A binder for this MBL fold metallo-hydrolase from Chloroflexota faces a chemically mixed surface, where hydrophobic side chains lie among acidic and basic ones. Covering the former risks burying the latter without partners. Every structure here is a computer model, and every effect on binding is predicted from those models, not measured.

Target sequence: MLREFQSRVVDRARITALPAYSTSSAVHARENGGLGFLISVNLFDVLYVGDTEVTPEMQRVSPDIAILPIDGNGTMSVEVAAQYVVETRPRYVIPCNWGAGGITAADVDRFKTLVGDRAIVHVPPQPK

The starting design is a 91-residue minibinder that the model cannot place reliably on the target.

Starting sequence: SNAFKNRMLKQLKKILEEVLELREKPIFRSDYSEERKKRIMELIRNLKEMYWELRFLIEDSEDSEEDRAKIIKKKIEIIKELIKLKKEVNN

In silico complex, binder last:
């Protein structure tokens, strides 16, 4: 079991668990033990932040691929997620937690606009 | 054989492991100033680029004095940058 700030090497990947939480809402409270993951292969970094607001821990990571929530329900809003991209400068961003709960394709388009050419925004098909 | 290549790849692997360790535990603390966090992020970004540049230099090298000199120069640049990262993380 991987806990916060613990790392494991699995095959050629180093996987580090990071806390994922909200302080502005009870939806993803810190005590729930939610996690994000930093996955590194030869310093190529994929950051899955989990269901989280922007935390001090994730601001110190400079990922190559960032997987970010944009739903704003105890997570990042579109604007907050776009600002994270501006600050940490990933090459690729994958927005998640949209398509339900009032977050629509228009919100994703707004995210793309705010990010601009600072990163490639890849929007996967939404699973049901 | 390519003993020089293998020695350089081993050294590069040790540098990679050190960068990963320095990045993960100490820098996730909340007590760093915003300016210090930005400096650490930039050092890590530079090291990532330098790592891949050096790796390509090593893998594509021919066994020539010119190629060996390029590799040694880039390795020294990485070590200098790594020393800066250690200072920022540990100070």
């Amino acid at each position: 079991m991987l806990r916060e700030f613990q790392s494991r090497v699995v095959d050629r990947a180093r996987i580090t668990a990071l806390p994922a939480y909200s302080t502005s809402s009870a939806v993803h409270a810190r005590e729930n033990g939610g996690l994000g993951f930093l996955i590194s292969v030869n310093l190529f970094d994929v950051l899955y932040v989990g269901d989280t607001e922007v935390t001090p821990e994730m601001q110190r990571v400079s990922p190559d691929i960032a997987i970010l929530p944009i739903d704003g329900n105890g997570t990042m809003s579109v604007e907050v997620a776009a600002q994270y991209v501006v600050e940490t400068r990933p090459r690729y961003v994958i927005p998640c937690n949209w398509g339900a709960g009032g977050i629509t394709a228009a919100d994703v388009d707004r995210f793309k606009t705010l990010v601009g050419d600072r990163a490639i925004v890849h929007v996967p098909p939404q699973p049901k | 054989s390519n003993a020089f290549k293998n020695r350089m790849l081993k050294q590069l692997k040790k540098i990679l492991e050190e960068v990963l360790e320095l990045r993960e535990k100490p820098i996730f603390r909340s007590d760093y100033s915003e300016e210090r966090k930005k400096r650490i992020m930039e050092l890590i970004r530079n090291l990532k680029e330098m790592y891949w540049e050096l790796r390509f230099l090593i893998e594509d090298s021919e066994d020539s004095e010119e190629d060996r000199a390029k590799i040694i120069k880039k390795k020294i640049e990485i070590i200098k940058e790594l020393i800066k990262l250690k200072k920022e993380v540990n100070n």

Mutations always refer to the binder, and each variant is built on and compared with the best design so far.

## Variant 1

Problem: What follows from E24L and I27E, which move an acidic group along helix 1?

Solution: The calculation disfavors the pair. Neither design has a dependable binding mode, so contacts cannot explain why.

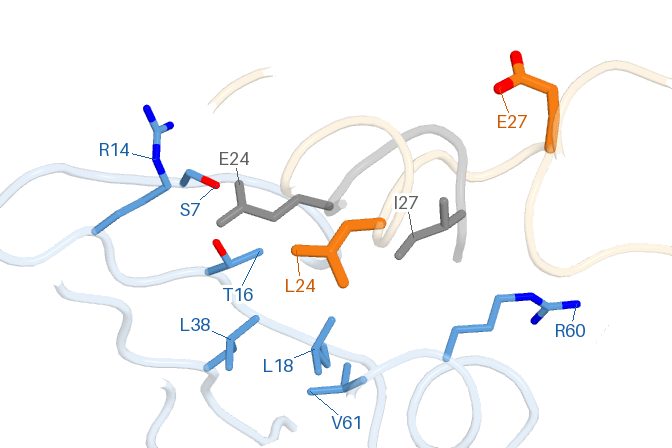
E24L and I27E with target residues including Arg14, Leu18 and Arg60, showing old side chains in gray, new ones in orange and the target's in blue. In every panel, a dashed line is a polar contact in that particular model; the text counts only contacts that most of the models share.

## Variant 2

Problem: How does removing two charges, with E21Q in helix 1 and K48T in helix 2, affect the design?

Solution: Predicted affinity decreases. Placement stays uncertain, and the two effects cannot be separated.

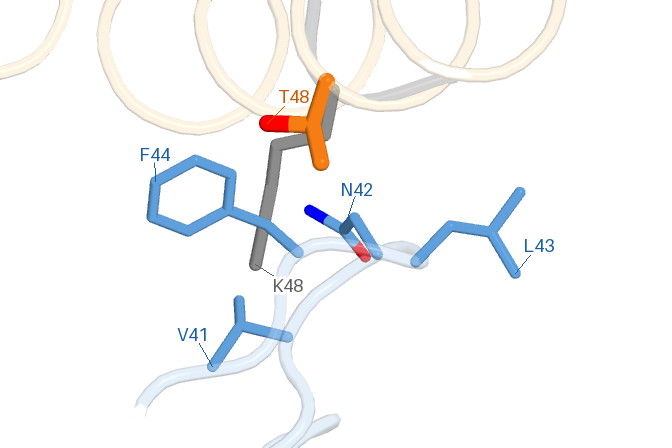
K48T with target Val41, Asn42, Leu43 and Phe44, the old binder overlaid on the new pose.

## Variant 3

Problem: R23M puts a flexible, nonpolar chain in helix 1. What happens?

Solution: Predicted binding is reduced. Methionine gives up arginine's charge and hydrogen-bond donors, and the binder remains unsettled.

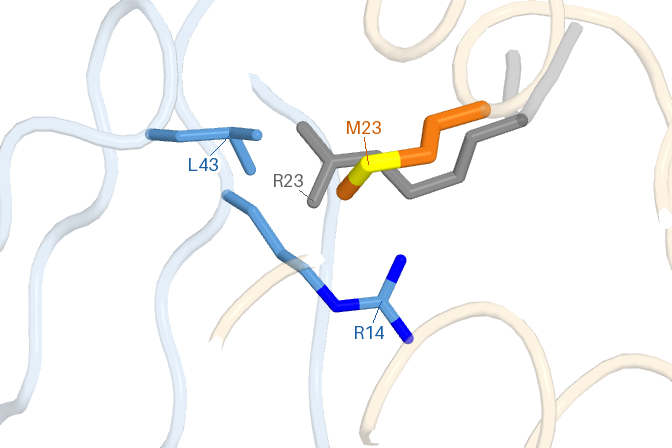
R23M with target Arg14 and Leu43, the old binder overlaid on the new pose.

## Variant 4

Problem: How does R23L, with its branched, helix-friendly side chain, fare?

Solution: It is disfavored by the calculation, with no trustworthy geometry to interpret.

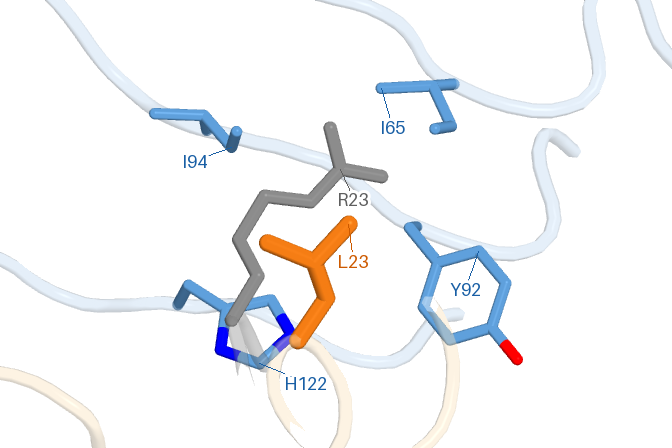
R23L with target Ile65, Tyr92, Ile94 and His122, the old binder overlaid on the new pose.

## Variant 5

Problem: What if R23N in helix 1 and R55T in helix 2 introduce short, polar residues?

Solution: The pair is predicted to destabilize the complex. Both sacrifice reach and charge, but the docking is too doubtful to implicate either.

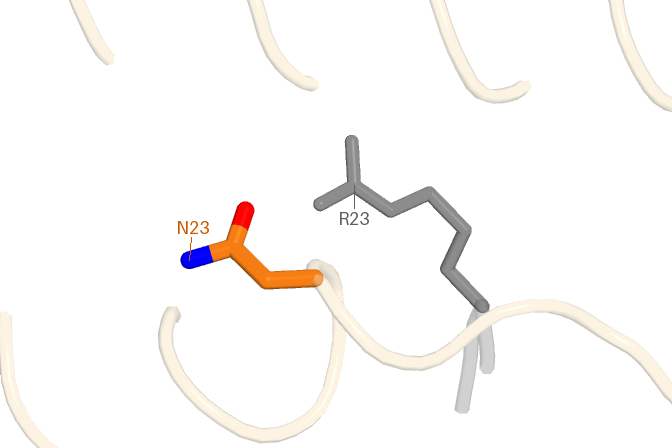
R23N with no target residue close enough to draw, the old binder overlaid on the new pose.

## Variant 6

Problem: Y51L removes a ring and its hydroxyl from helix 2. What is the effect?

Solution: Predicted binding is essentially unchanged, and Tyr51 stays. Without a defined interface, this says little about its role.

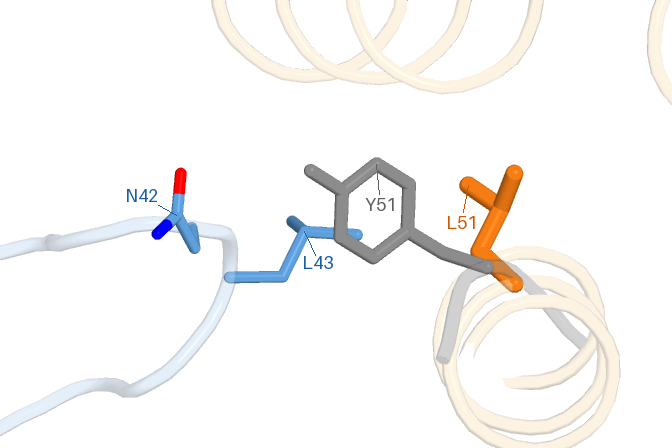
Y51L with target Asn42 and Leu43.

## Variant 7

Problem: What comes of making helix 2 less positive with R45Y and K48E?

Solution: Predicted affinity falls. An aromatic ring and a charge reversal arrive together, and no credible pose distinguishes their effects.

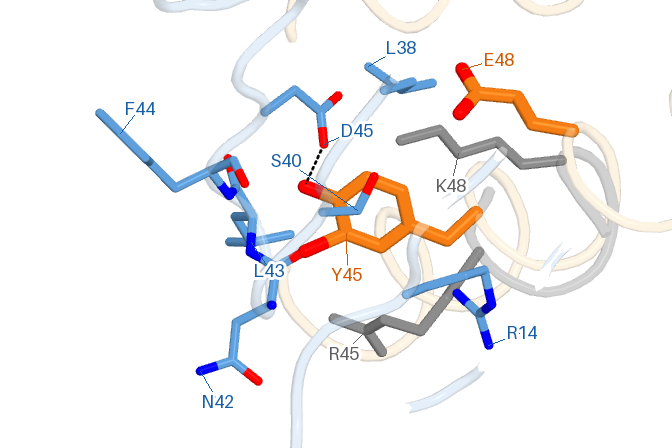
R45Y and K48E with target residues including Arg14, Leu43 and Asp45, the old binder overlaid on the new pose.

## Variant 8

Problem: How does F28D, at the end of helix 1, affect the design?

Solution: The calculation disfavors it. A small acid offers less hydrophobic surface than phenylalanine, though no reliable contacts confirm this as the cause.

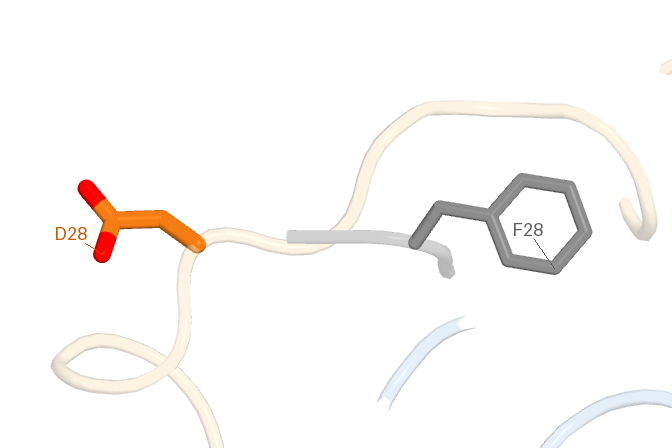
F28D with no target residue close enough to draw, the old binder overlaid on the new pose.

## Variant 9

Problem: What does K48N, a shorter, neutral residue in helix 2, do?

Solution: Predicted binding is reduced. This isolated change suggests that lysine's length or charge matters, although its partners are unresolved.

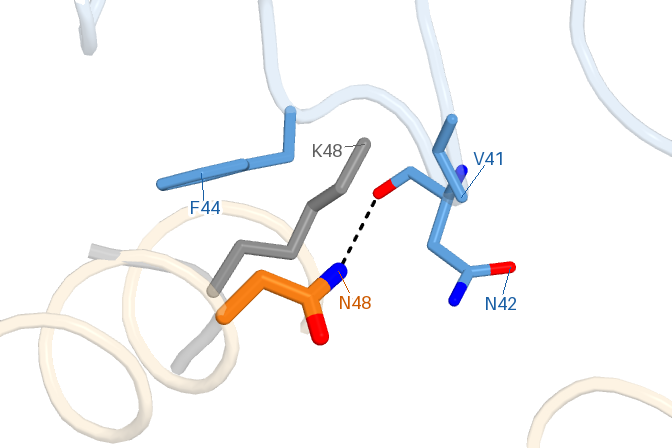
K48N with target Val41, Asn42 and Phe44, the old binder overlaid on the new pose.

## Variant 10

Problem: L20R adds a long, basic side chain to helix 1. What results?

Solution: Predicted affinity hardly moves. The binder's position is still ambiguous, and the mutation is not kept.

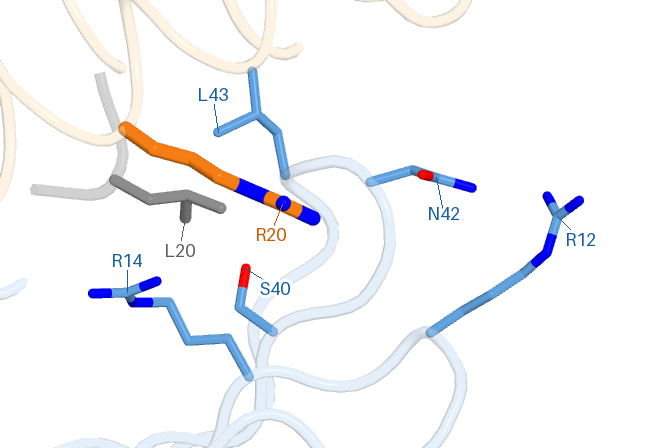
L20R with target Arg12, Arg14, Ser40, Asn42 and Leu43.

## Variant 11

Problem: What happens when S30E adds an acid to the loop after helix 1?

Solution: Predicted binding stays about the same, with no convincing placement. The starting sequence remains the best design so far.

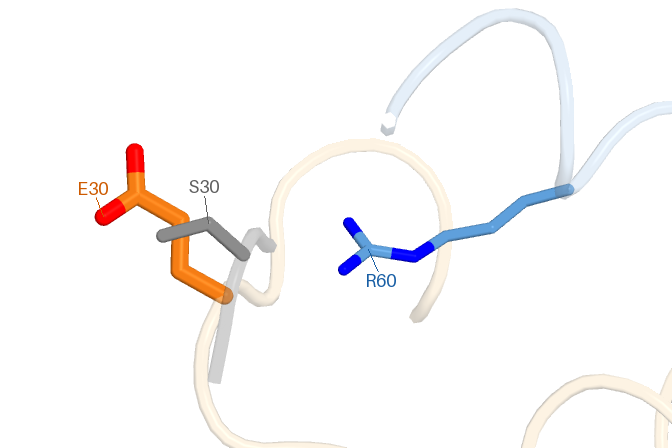
S30E with target Arg60.

## Variant 12

Problem: How does L20Y, an aromatic substitution in helix 1, fare?

Solution: The modelled interface improves greatly, making this the best design so far. A well-defined pose emerges, with Tyr20 resting against target Arg14, Ser40 and Leu43 and hydrogen-bonding to the backbone of Asn42 and Leu43.

Tyrosine probably suits this spot by combining a broad, rigid ring with a polar tip. Leucine has neither, while arginine lacks the ring and would bring positive charge near target Arg14.

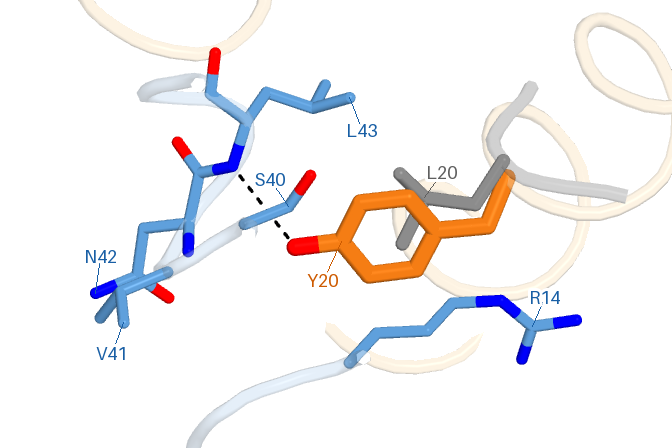
L20Y with target Arg14, Ser40, Val41, Asn42 and Leu43.

## Variant 13

Problem: With Tyr20 in place, what does R23H do in helix 1?

Solution: Predicted affinity decreases sharply. Arg23 hydrogen-bonds to target Ser40 and forms a salt bridge with Asp45, whereas with histidine the binder loses its defined position. Shorter and mostly neutral, histidine probably cannot serve those partners.

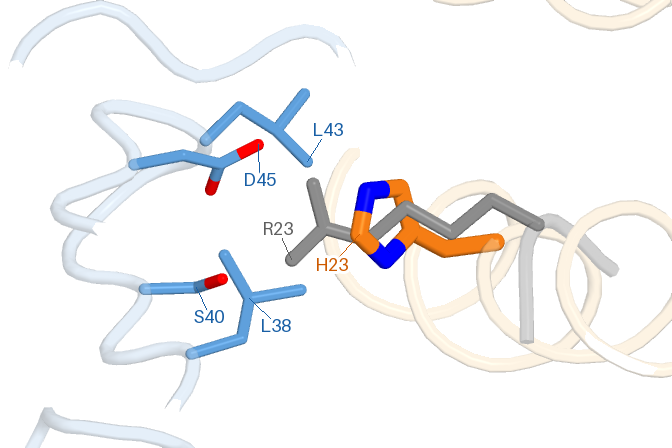
R23H with target Leu38, Ser40, Leu43 and Asp45.

## Variant 14

Problem: K48M keeps a long chain in helix 2 but removes its charge. What follows?

Solution: The modelled interface deteriorates severely. Lys48 lies against target Leu43, forms salt bridges with Asp45 and Asp64, and hydrogen-bonds to the Ser62 backbone. With methionine, the docking becomes unreliable. The ammonium group seems crucial, consistent with the earlier threonine, glutamate and asparagine variants.

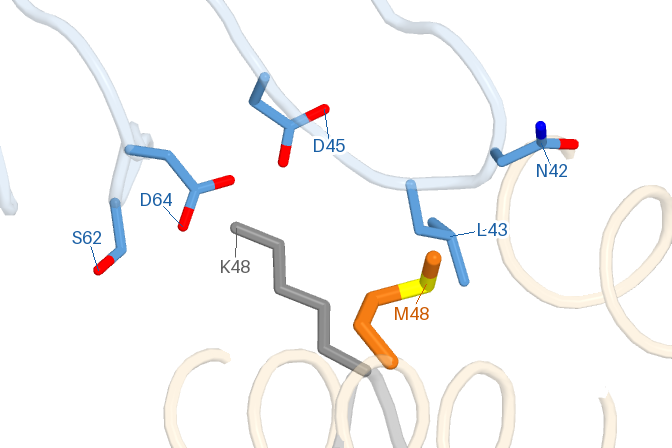
K48M with target Asn42, Leu43, Asp45, Ser62 and Asp64, the variant overlaid on the earlier design's pose.

## Variant 15

Problem: What is the combined effect of I27Q in helix 1 and K37D in helix 2?

Solution: The pair is predicted to destabilize the complex and is not kept. Binder Asp37 forms a salt bridge with target Arg60, replacing a like-charge encounter. But Gln27 only grazes Arg60, whereas Ile27 hydrogen-bonds to it through the backbone and nestles against target Val61.

Binder Phe28 also loses contact with target Phe5, and binder Trp52 with Leu43 and Phe44. Binder Arg23, Glu24 and Pro26 gain contacts, but the lost hydrophobic packing may outweigh all the gains. Neither mutation is tested alone.

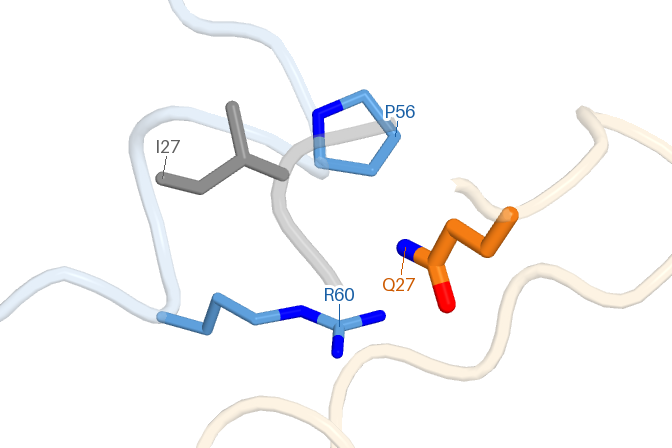
I27Q with target Pro56 and Arg60, the old binder overlaid on the new pose.

## Variant 16

Problem: How does R23K, which preserves the charge in helix 1, compare?

Solution: Predicted binding is reduced, so Arg23 stays. Lysine retains the salt bridge with target Asp45 and leans on Leu43, but loses the Ser40 hydrogen bond. Arginine's broad guanidinium group apparently serves both polar partners, which may explain why no tested replacement matches it.

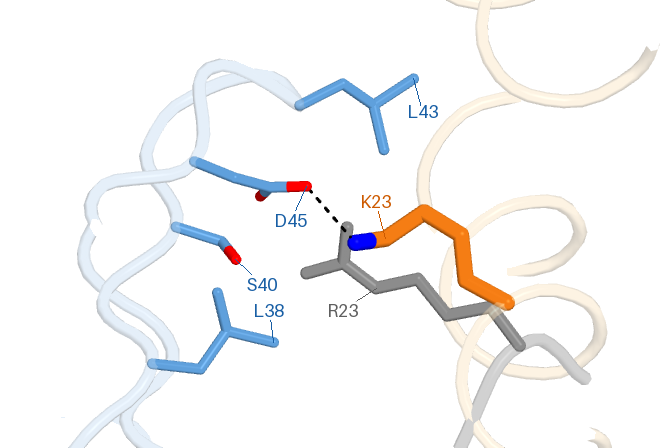
R23K with target Leu38, Ser40, Leu43 and Asp45.

## Variant 17

Problem: What do R29Q in the loop and K37R in helix 2 do together?

Solution: Predicted affinity increases, and both enter the best design so far. The contacts do not explain it. Binder residue 29 keeps its backbone hydrogen bond to target Arg60, and residue 37 still presses against that like charge. Binder Lys48 even loses its bond to the target's Ser62 backbone. Neither mutation can be credited alone.

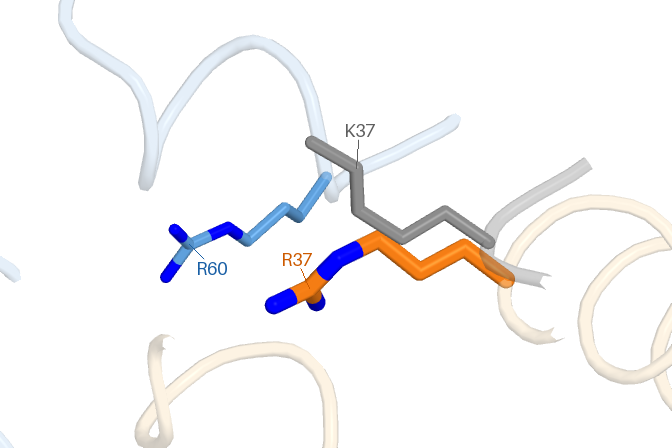
K37R with target Arg60.

## Variant 18

Problem: P26F replaces a proline late in helix 1. What is the result?

Solution: The calculation favors it, and it is kept. Pro26 scarcely reaches target Arg60, whereas Phe26 packs against it and makes a backbone hydrogen bond. The larger ring and less constrained backbone may both help.

Binder Arg37 now hydrogen-bonds to the backbone of target Gln59 and no longer holds its charge close to Arg60's. Binder Met41 gains contact with Gln59, and binder Glu42 forms a salt bridge with target Arg89.

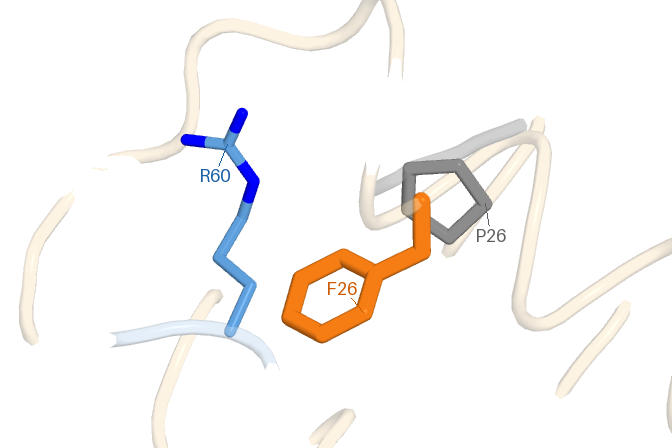
P26F with target Arg60.

## What this target wants

The best design overall carries L20Y, P26F, R29Q and K37R. Its interface is modelled with confidence, and its predicted binding is far better than the start's.

Final sequence: SNAFKNRMLKQLKKILEEVYELREKFIFQSDYSEERRKRIMELIRNLKEMYWELRFLIEDSEDSEEDRAKIIKKKIEIIKELIKLKKEVNN

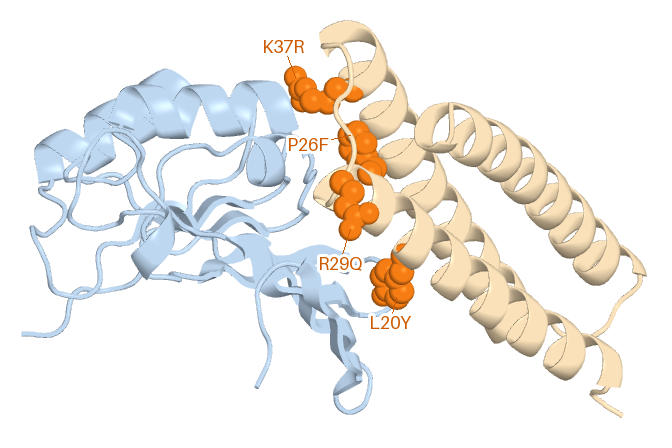
The final complex, with the target pale blue, the binder pale orange and side chains that differ from the start as orange spheres.

The predictions favor tyrosine at binder position 20, for packing and hydrogen bonds around the target's Asn42–Leu43 loop. They favor arginine at 23 for target Ser40 and Asp45, lysine at 48 for Asp45 and Asp64, and phenylalanine over proline at 26, beside Arg60. Binder Gln29 and Arg37 are supported only as a pair.

Hydrophobic packing completes the modelled interface, though its parts are less directly tested. Binder Leu16, Val19, Tyr51 and Trp52 surround target Leu43, while binder Ile27 and Phe28 cover target Leu18 and, respectively, Val61 and Phe5. Binder Glu24 pairs with target Arg14, and binder Arg55 hydrogen-bonds to Asn42.

The calculations argue against removing the positive charge at 23 or 48, shortening Arg23 even to lysine, putting an acid at 28, or accepting a new salt bridge at the cost of hydrophobic packing.